# Side-chain substitutions in a minibinder against ribosomal protein uL13

A protein surface that mixes charged and nonpolar groups poses a chemical problem. A binder gains by covering nonpolar side chains, but in doing so it may strip water from nearby charges and backbone groups, which then need new partners. The site considered here, on the archaeal large ribosomal subunit protein uL13, is such a surface: a largely helical patch where acidic and basic residues lie close to methionines.

Target sequence: MVTVIDGRNLIHGRLASVVAERIMDGEEIVVLNAEAIVITGVKEQVFADFKAKVDRGDTTKRKGPFYPRRADLLFKRCVRGMIPWTTTSGRDAYRRLHVFVGTPKQFQDCEKERPEEACRKITGKYTTLGAVSKFLGSNVR

Starting binder sequence: GAEELYEANKRLIRRVRRGELSAEEAERRVEELARQMYELAKKGEDPREIRGRAEMYKYIVRRILQ

This is the structural model for those sequences.
């Protein structure tokens, strides 16, 4: 039993917290269209915040903790930060989460959920996880 | 045991998502549940998992309140 979520226009932090809770409870979850996940806030500030994380993990200078640049990996890393992923149960939960840029063929015709907790009217400034990914230099949108 | 506290956290999260509690009240309740989970972890077989879940529930509540 796999839950397929269409991430398009869902709010980044809200979606991540819903996913974290549900995978820890045993759900297997696929998140599609990660590049279209919305991050509220001033674009330049959001970009700077993510850039700081990447700079700490830059492997061309001093090795620090690696930070991903692809939109799907960025979302999955956000969820990892919300769960006790170093424990056995947390690792198992993390394996139950699958995130994609776009919509692979196997998921194009399946029923998709849009968690209401992550659906909010966007009234202020925002950007997308795809825009962040592009800013960070990812070759995959 | 631990599962009862996990369920209490889930109920709290549902109430916070529905806007039924003030931010101050939600924070107070999730901290109290976490305290009970830490005490249980001292006596239980899976202390790392219980503590980890306590931290997760606190994080989720605070994220909703932002």
């Amino acid at each position: 039993m796999v839950t397929v979520i269409d991430g398009r226009n869902l709010i980044h932090g809200r979606l991540a917290s819903v996913v974290a809770e549900r995978i820890m409870d045993g759900e297997e979850i696929v998140v599609l269209n990660a590049e279209a996940i919305v991050i509220t806030g001033v674009k330049e500030q959001v970009f700077a915040d993510f850039k700081a994380k990447v700079d700490r993990g830059d492997t061309t200078k001093r090795k620090g903790p690696f930070y991903p640049r692809r939109a799907d990996l960025l979302f999955k890393r956000c969820v990892r930060g919300m769960i006790p992923w170093t424990t056995t149960s947390g690792r198992d939960a993390y394996r139950r989460l699958h995130v994609f840029v776009g919509t692979p063929k196997q998921f194009q015709d399946c029923e998709k959920e849009r968690p209401e907790e992550a659906c909010r009217k966007i009234t202020g400034k925002y950007t997308t996880l795809g825009a962040v990914s592009k800013f960070l230099g990812s070759n995959v949108r | 045991g631990a599962e009862e506290l996990y369920e209490a956290n889930k109920r709290l999260i549902r109430r916070v998502r529905r806007g039924e509690l003030s931010a101050e009240e939600a924070e107070r309740r999730v901290e109290e549940l976490a305290r009970q989970m830490y005490e249980l972890a001292k006596k239980g077989e899976d202390p790392r998992e219980i503590r980890g879940r306590a931290e997760m529930y606190k994080y989720i509540v605070r994220r909703i309140l932002q």

Every structure described here, and every gain, loss or lack of change in binding, is a computed estimate and not a measurement.

The 66-residue binder meets the target with its first and third helices. On helix 1, K10 and R17 form salt bridges with target D25 and E21, respectively, and I13 rests against that same glutamate. On helix 3, R53 engages target M24 and D25, while M56, Y59, I60 and R63 cover a surface that includes target G13, S17, M24, M82 and I83. Binder R48 and E49 hydrogen-bond to target T86 and S89.

Each step makes substitutions in the reference, meaning the best design so far, and compares the variant with it. The starting binder is the first reference.

## Step 1: I13L and Y59R

Judged against the reference, I13L with Y59R confers greatly improved predicted binding. On helix 1, L13 lies against target E21 as isoleucine did, and on helix 3, R59 keeps the tyrosine's contact with target M82. The new interactions arise elsewhere: binder R17 reaches target V18 and the backbone of S17, and binder M56 meets target P84.

The pair may help the helices settle onto the site, although this comparison cannot divide the credit. Both substitutions are carried forward.

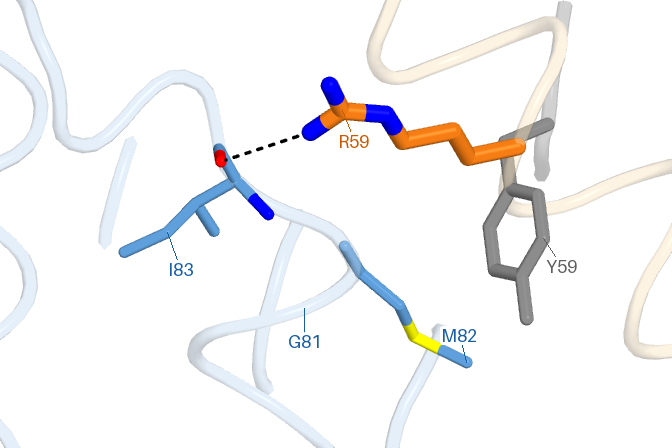
Y59R beside target G81, M82 and I83, with the old side chain in gray, the new one in orange and target residues in blue. The close-ups each come from a single predicted structure, whose polar contacts are dashed; a bond that most other predictions lack is treated as absent in the text.

## Step 2: R15K

The R15K variant is predicted to bind about as well as the reference. Neither arginine nor lysine makes a lasting target contact from this helix 1 position, and the positive charge is conserved, which probably explains the neutral result. The reference keeps R15.

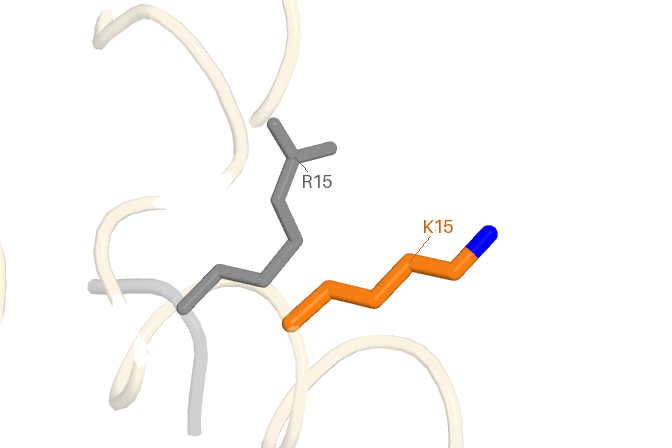
R15K, with no target residue near enough to be drawn.

## Step 3: K10N and R53V

With K10N and R53V, predicted affinity is sharply down. In the reference, K10 and R53 converge from separate helices to form salt bridges with target D25. R53 also lies against target M24 and hydrogen-bonds to its backbone.

Asparagine and valine are shorter and uncharged, so they plausibly leave the aspartate without a partner. The variant cannot be placed reliably on the target, however, and its contacts are unknown. Neither substitution is kept.

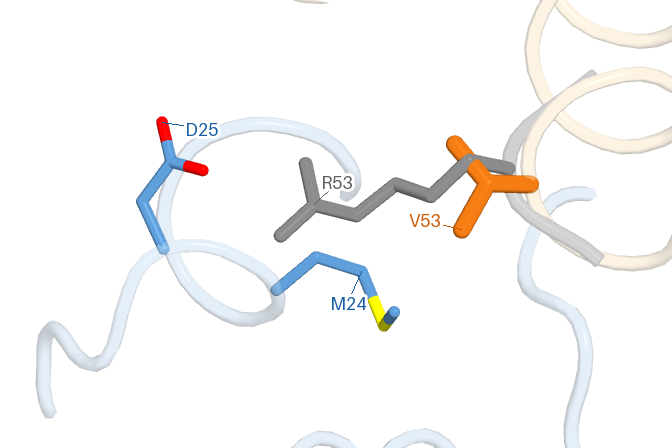
R53V near target M24 and D25, with the variant superimposed on the reference pose.

## Step 4: R59Y

Relative to the reference, R59Y diminishes predicted binding. This substitution restores the starting tyrosine while leaving L13 in place, so it isolates a contribution from arginine at position 59.

Both side chains touch target M82, and the contacts alone do not explain the difference. Arginine's charge or flexibility may suit the nearby target backbone better than a rigid ring does. R59 stays.

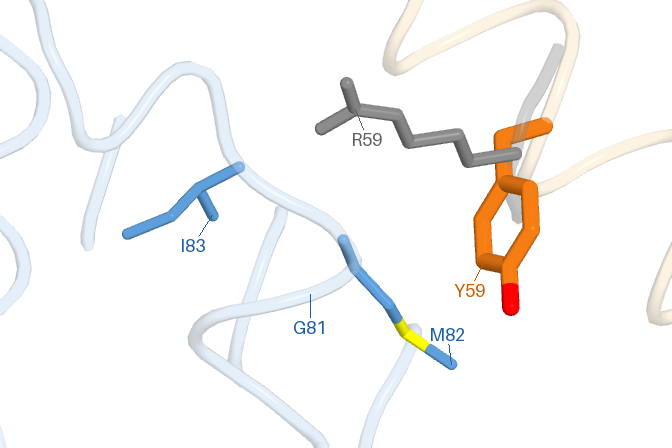
R59Y beside target G81, M82 and I83.

## Step 5: R59D and I64H

The variant carrying R59D and I64H is a weaker predicted binder than the reference. The short, acidic D59 loses hold of target M82. H64 now touches that methionine, whereas I64 only grazed target S17, but binder R63 loses its own contact with it, and binder L13 separates from target E21.

The new histidine contact apparently fails to offset these losses, though the two helix 3 substitutions cannot be judged separately. Both are set aside.

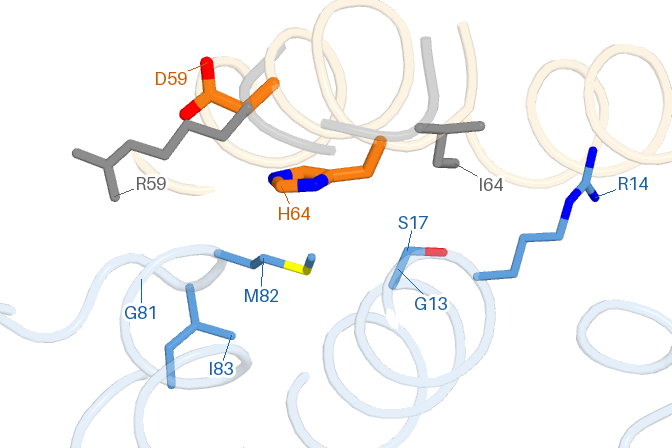
R59D and I64H among target G13, R14, S17, G81, M82 and I83.

## Step 6: R53D and I64S

Computed affinity falls steeply with R53D and I64S, and no dependable bound arrangement emerges. Aspartate puts a negative charge where R53 paired with target D25, and it lacks the long chain that lay against target M24. Serine replaces an isoleucine with only marginal target contact.

Charge repulsion is a reasonable explanation, but a contribution from I64S cannot be excluded. The reference is unchanged.

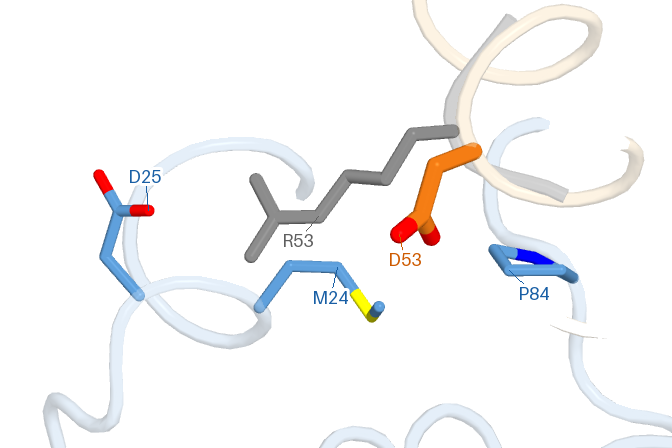
R53D near target M24, D25 and P84.

## Step 7: R17Y and M56F

Compared with the reference, R17Y with M56F confers essentially no change in predicted binding. On helix 1, Y17 preserves the arginine's packing against target V18 and E117 and hydrogen-bonds to the V18 backbone. It gives up the salt bridge to target E21 and the hydrogen bonds to target S17 and R120.

On helix 3, F56 retains the methionine's contacts with target M24, I83 and P84 and adds A20, E21 and M82. The substitutions could each be neutral, or their effects could cancel. The pair is not adopted.

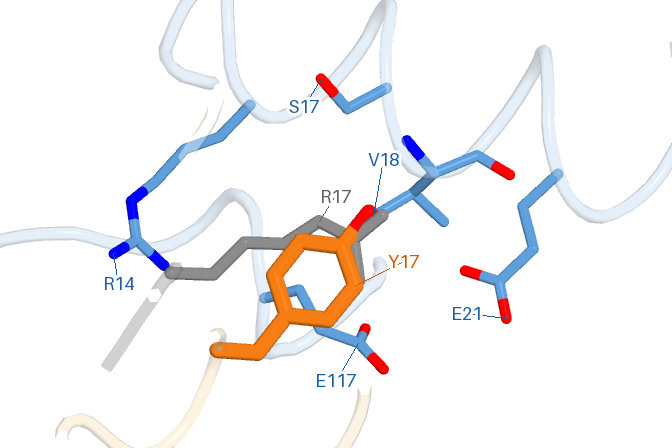
R17Y among target R14, S17, V18, E21 and E117.

## Step 8: K10N

The K10N variant is expected to bind more weakly than the reference. Asparagine makes no persistent target contact, so the lysine's salt bridge to target D25 disappears, and the binder shifts. Binder R14 gains a salt bridge to target E21 and binder R53 reaches target P84, but binder L13 and E49 lose target E21 and S89, respectively.

The lysine therefore seems to help position the binder even when R53 is present. K10 is retained.

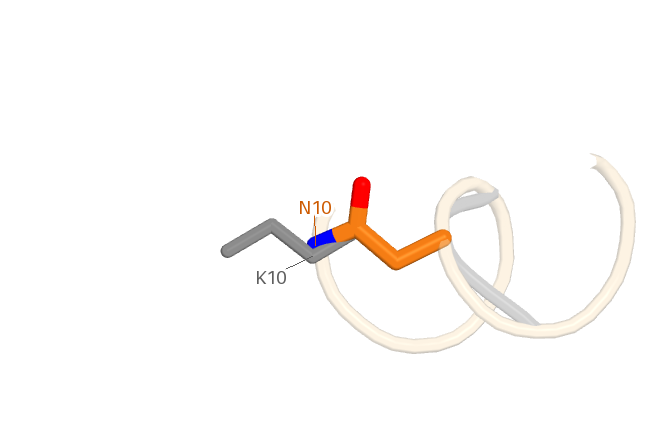
K10N, with the reference binder superimposed on the new pose and no target residue near enough to be drawn.

## Step 9: R59L

For R59L, predicted affinity is down. Leucine keeps the contact with target M82 and adds target I83. Other contacts rearrange: binder R63, for example, gains a hydrogen bond to the backbone of target G81, while binder L13 and R53 no longer pack against target E21 and M24.

Since both leucine and tyrosine fall short of arginine, nonpolar contact alone appears insufficient at position 59. The reference again keeps R59.

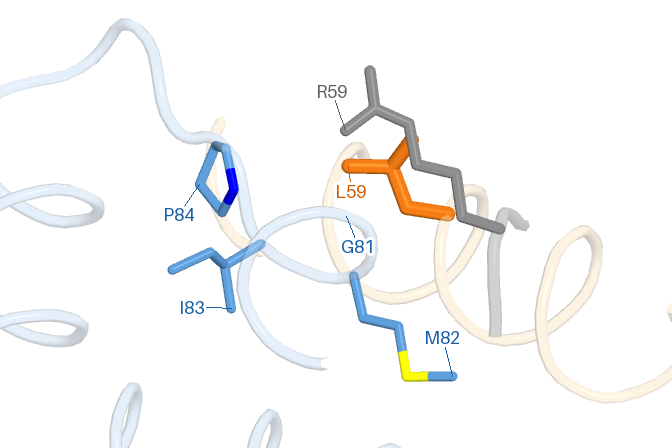
R59L beside target G81, M82, I83 and P84.

## Step 10: R17Y

Judged against the reference, R17Y alone confers improved predicted binding. Tyrosine replaces the salt bridge to target E21 with a hydrogen bond and lies against target S17, V18 and E117. The arginine's hydrogen bonds to target S17 are gone, but backbone-mediated bonds now join position 17 to target R14 and V18 as well as R120.

A ring bearing a hydroxyl probably suits this spot because it covers surface while still offering a polar partner. The result also suggests that M56F offset this benefit in step 7, despite its wider contacts. R17Y joins I13L and Y59R in the reference.

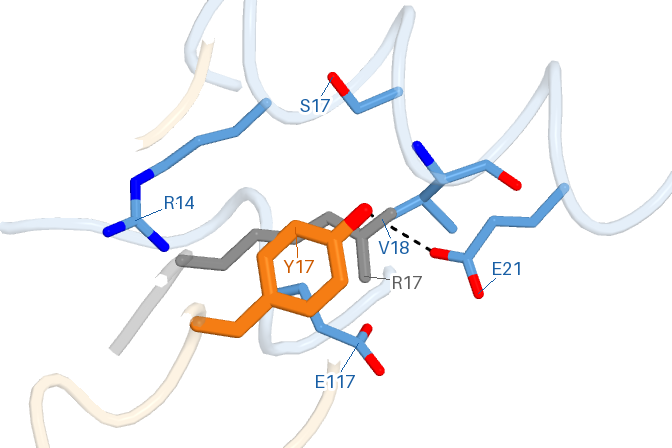
R17Y with target R14, S17, V18, E21 and E117.

## Step 11: Y17T

The Y17T variant is a weaker predicted binder than the new reference. Threonine keeps the contact with target E117 and the backbone hydrogen bond to target R120, but loses the tyrosine's interactions with target R14, S17, V18 and E21. It too has a hydroxyl, yet it is presumably too short to span this surface. Y17 stays.

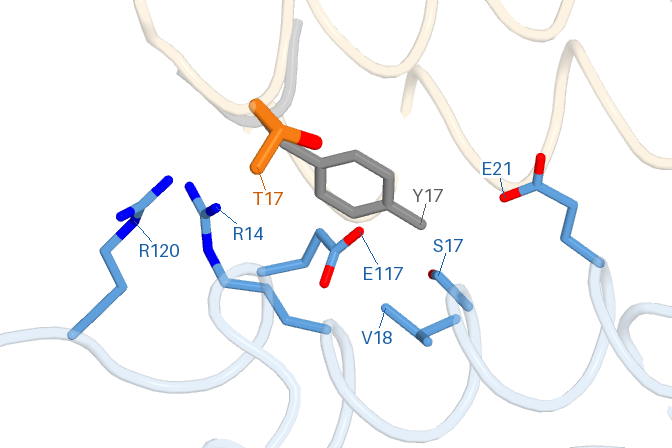
Y17T among target R14, S17, V18, E21, E117 and R120.

## Step 12: K10I

Modelled affinity drops sharply with K10I, and the binder's position on the target becomes uncertain. Isoleucine cannot reproduce the lysine's salt bridge to target D25.

Together with K10N, this points to a need for a long, positive side chain at position 10. The larger penalty here may reflect the cost of placing a hydrocarbon beside a carboxylate. The substitution is discarded.

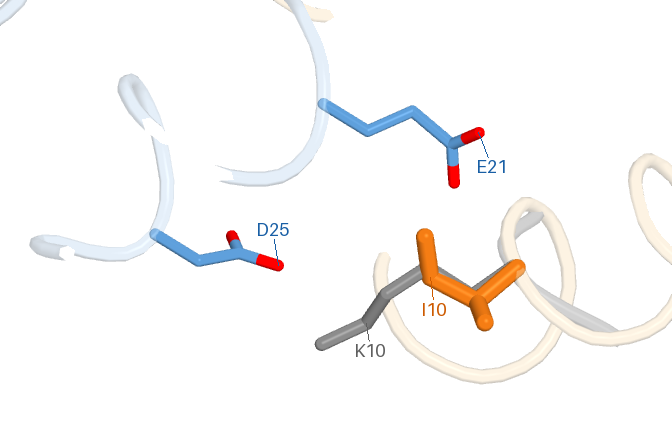
K10I near target E21 and D25, with the variant superimposed on the reference pose.

## Step 13: L13F and R14K

Against the reference, L13F with R14K confers greatly diminished predicted binding. F13 still touches target E21, but K14 sustains neither of the salt bridges that binder R14 makes with target E21 and E117. Nearby, binder Y17 gains packing against target R14 while losing its contact with target S17 and its hydrogen bonds to target V18 and E21.

The bulky phenylalanine may disturb helix 1, or lysine may fail to span acids that arginine's broad guanidinium group can reach. The causes are not separated, and neither substitution is kept.

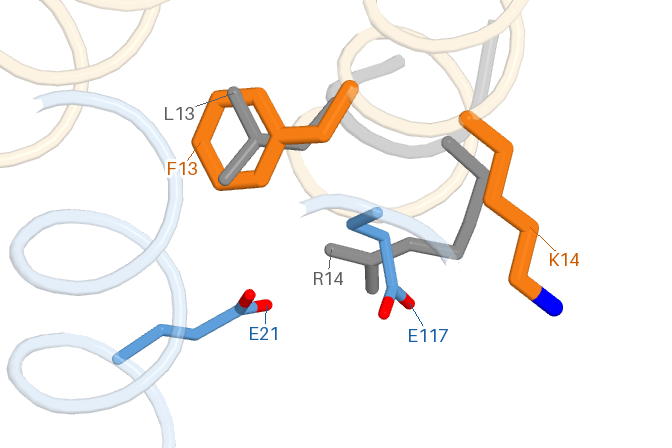
L13F and R14K beside target E21 and E117.

## Step 14: L13R

The L13R variant is predicted to bind less well than the reference. Arginine preserves the leucine's packing against target E21 and adds a salt bridge to it, while binder R48 gains a hydrogen bond to the backbone of target T86. Binder Y17, however, loses its hydrogen bond to target E21 and its packing against target S17.

The new arginine may compete with the tyrosine for the glutamate, in which case the added salt bridge costs more than it supplies. L13 is retained.

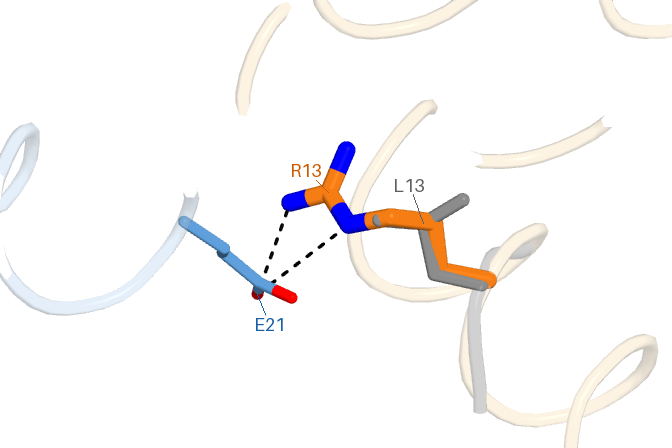
L13R beside target E21.

## Step 15: R63F and I64M

With R63F and I64M, computed affinity is far lower. On helix 3, F63 covers target G13 and M82 as arginine did, but cannot supply its hydrogen bond to target H12. M64 rests against target R14, which isoleucine only brushed. Elsewhere, binder I60 loses target M82, and binder Y17 loses its bond to the backbone of target V18.

Either the missing polar group or the altered packing could be responsible. The reference keeps R63 and I64.

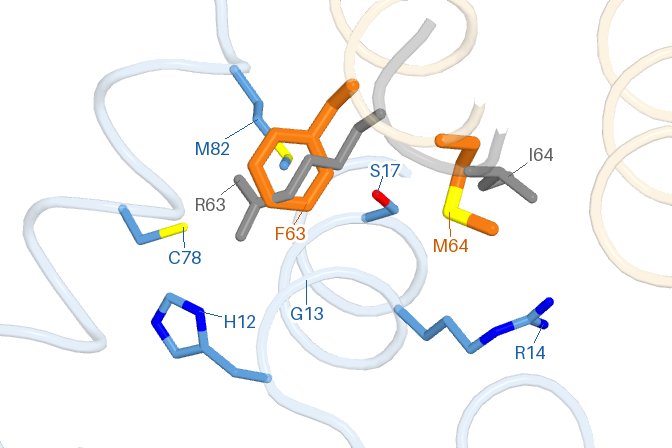
R63F and I64M among target H12, G13, R14, S17, C78 and M82.

## Step 16: I60W

Relative to the reference, I60W severely diminishes predicted binding. I60 projects from helix 3 against target S17 and M82, whereas the tryptophan variant yields no trustworthy complex. The much larger indole ring probably does not fit the space, although there are no new contacts from which to confirm a clash. I60 stays.

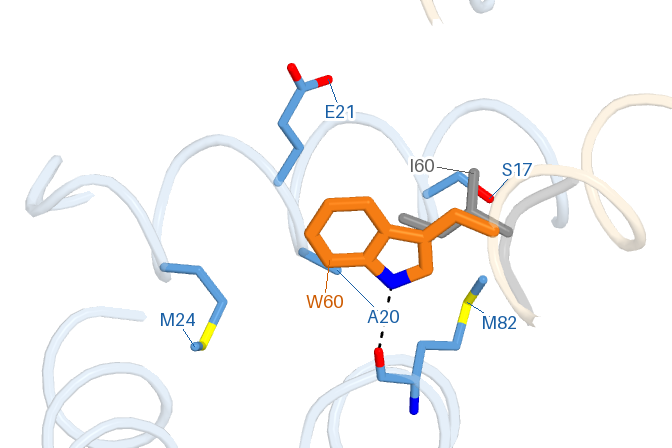
I60W among target S17, A20, E21, M24 and M82.

## Step 17: K10M and R53S

The variant with K10M and R53S is a much weaker predicted binder than the reference, and its placement is unresolved. Methionine approaches lysine in length but has no charge, while serine lacks both the charge of R53 and its reach toward target M24. As in step 3, removing the positive partners of target D25 is the likely cause. Neither substitution is carried forward.

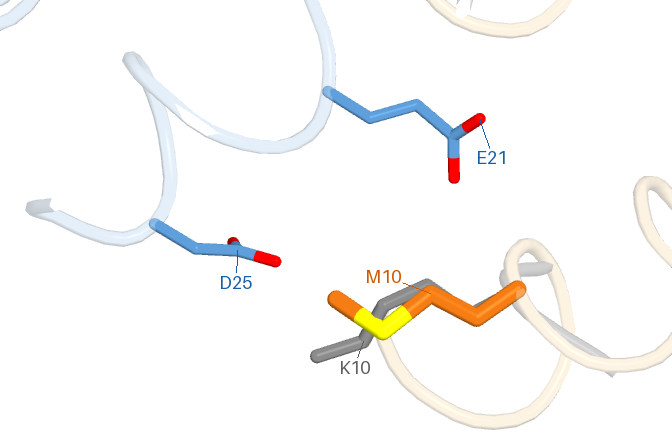
K10M near target E21 and D25, with the variant superimposed on the reference pose.

## Step 18: R48Q and R59F

Predicted affinity is down by a large margin with R48Q and R59F. Position 48 only skims the target loop around T87, whether it holds arginine or glutamine. F59 still touches target M82 but cannot make the hydrogen bonds to the backbone of target G81 and M82 that R59 forms in the current reference. Binder L13 and Y17 also lose target E21, and Y17 leaves target S17.

A penalty from R59F would agree with the other variants at that position, though R48Q may contribute. The reference is unchanged.

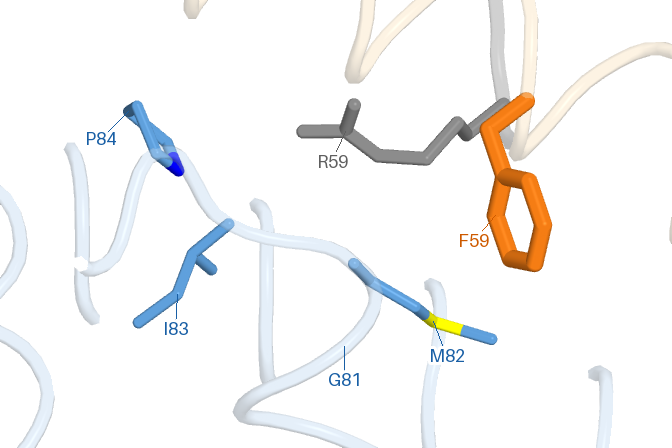
R59F beside target G81, M82, I83 and P84.

## The resulting design

The best design of the series is the reference established in step 10. It carries I13L, R17Y and Y59R and is predicted to bind far better than the starting binder.

Final binder sequence: GAEELYEANKRLLRRVYRGELSAEEAERRVEELARQMYELAKKGEDPREIRGRAEMYKRIVRRILQ

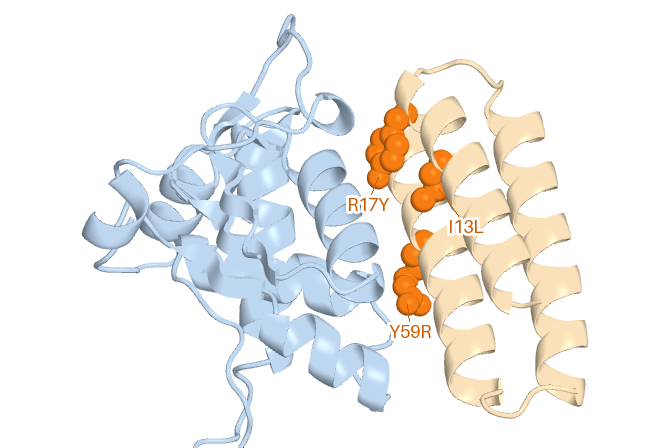
The whole final complex, with the target in pale blue, the binder in pale orange and the side chains from I13L, R17Y and Y59R as orange spheres.

## What this target asks of a binder

The predictions favor long, positive side chains at binder positions 10 and 53, both directed at target D25. Every variant that replaces either one fares worse, although R53 is only ever changed alongside another residue. Further along helix 1, they favor leucine at 13, arginine at 14 and tyrosine at 17 around target E21. The evidence is most direct for tyrosine, which combines packing with hydrogen bonding and outperforms both arginine and threonine.

On helix 3, the favored design uses moderately sized nonpolar residues, M56 and I60, against the surface around target M24 and M82. Arginines at 59 and 63 lie against target M82 while hydrogen-bonding to the target backbone and to target H12, respectively. Single substitutions support the choice at 59, whereas the case for 63 rests on a paired change.

The predictions argue against neutral or acidic residues facing target D25, tryptophan at binder position 60, purely nonpolar residues at 59, and an arginine at 13 that may compete for target E21. They favor added contacts only where the surrounding polar interactions remain well satisfied.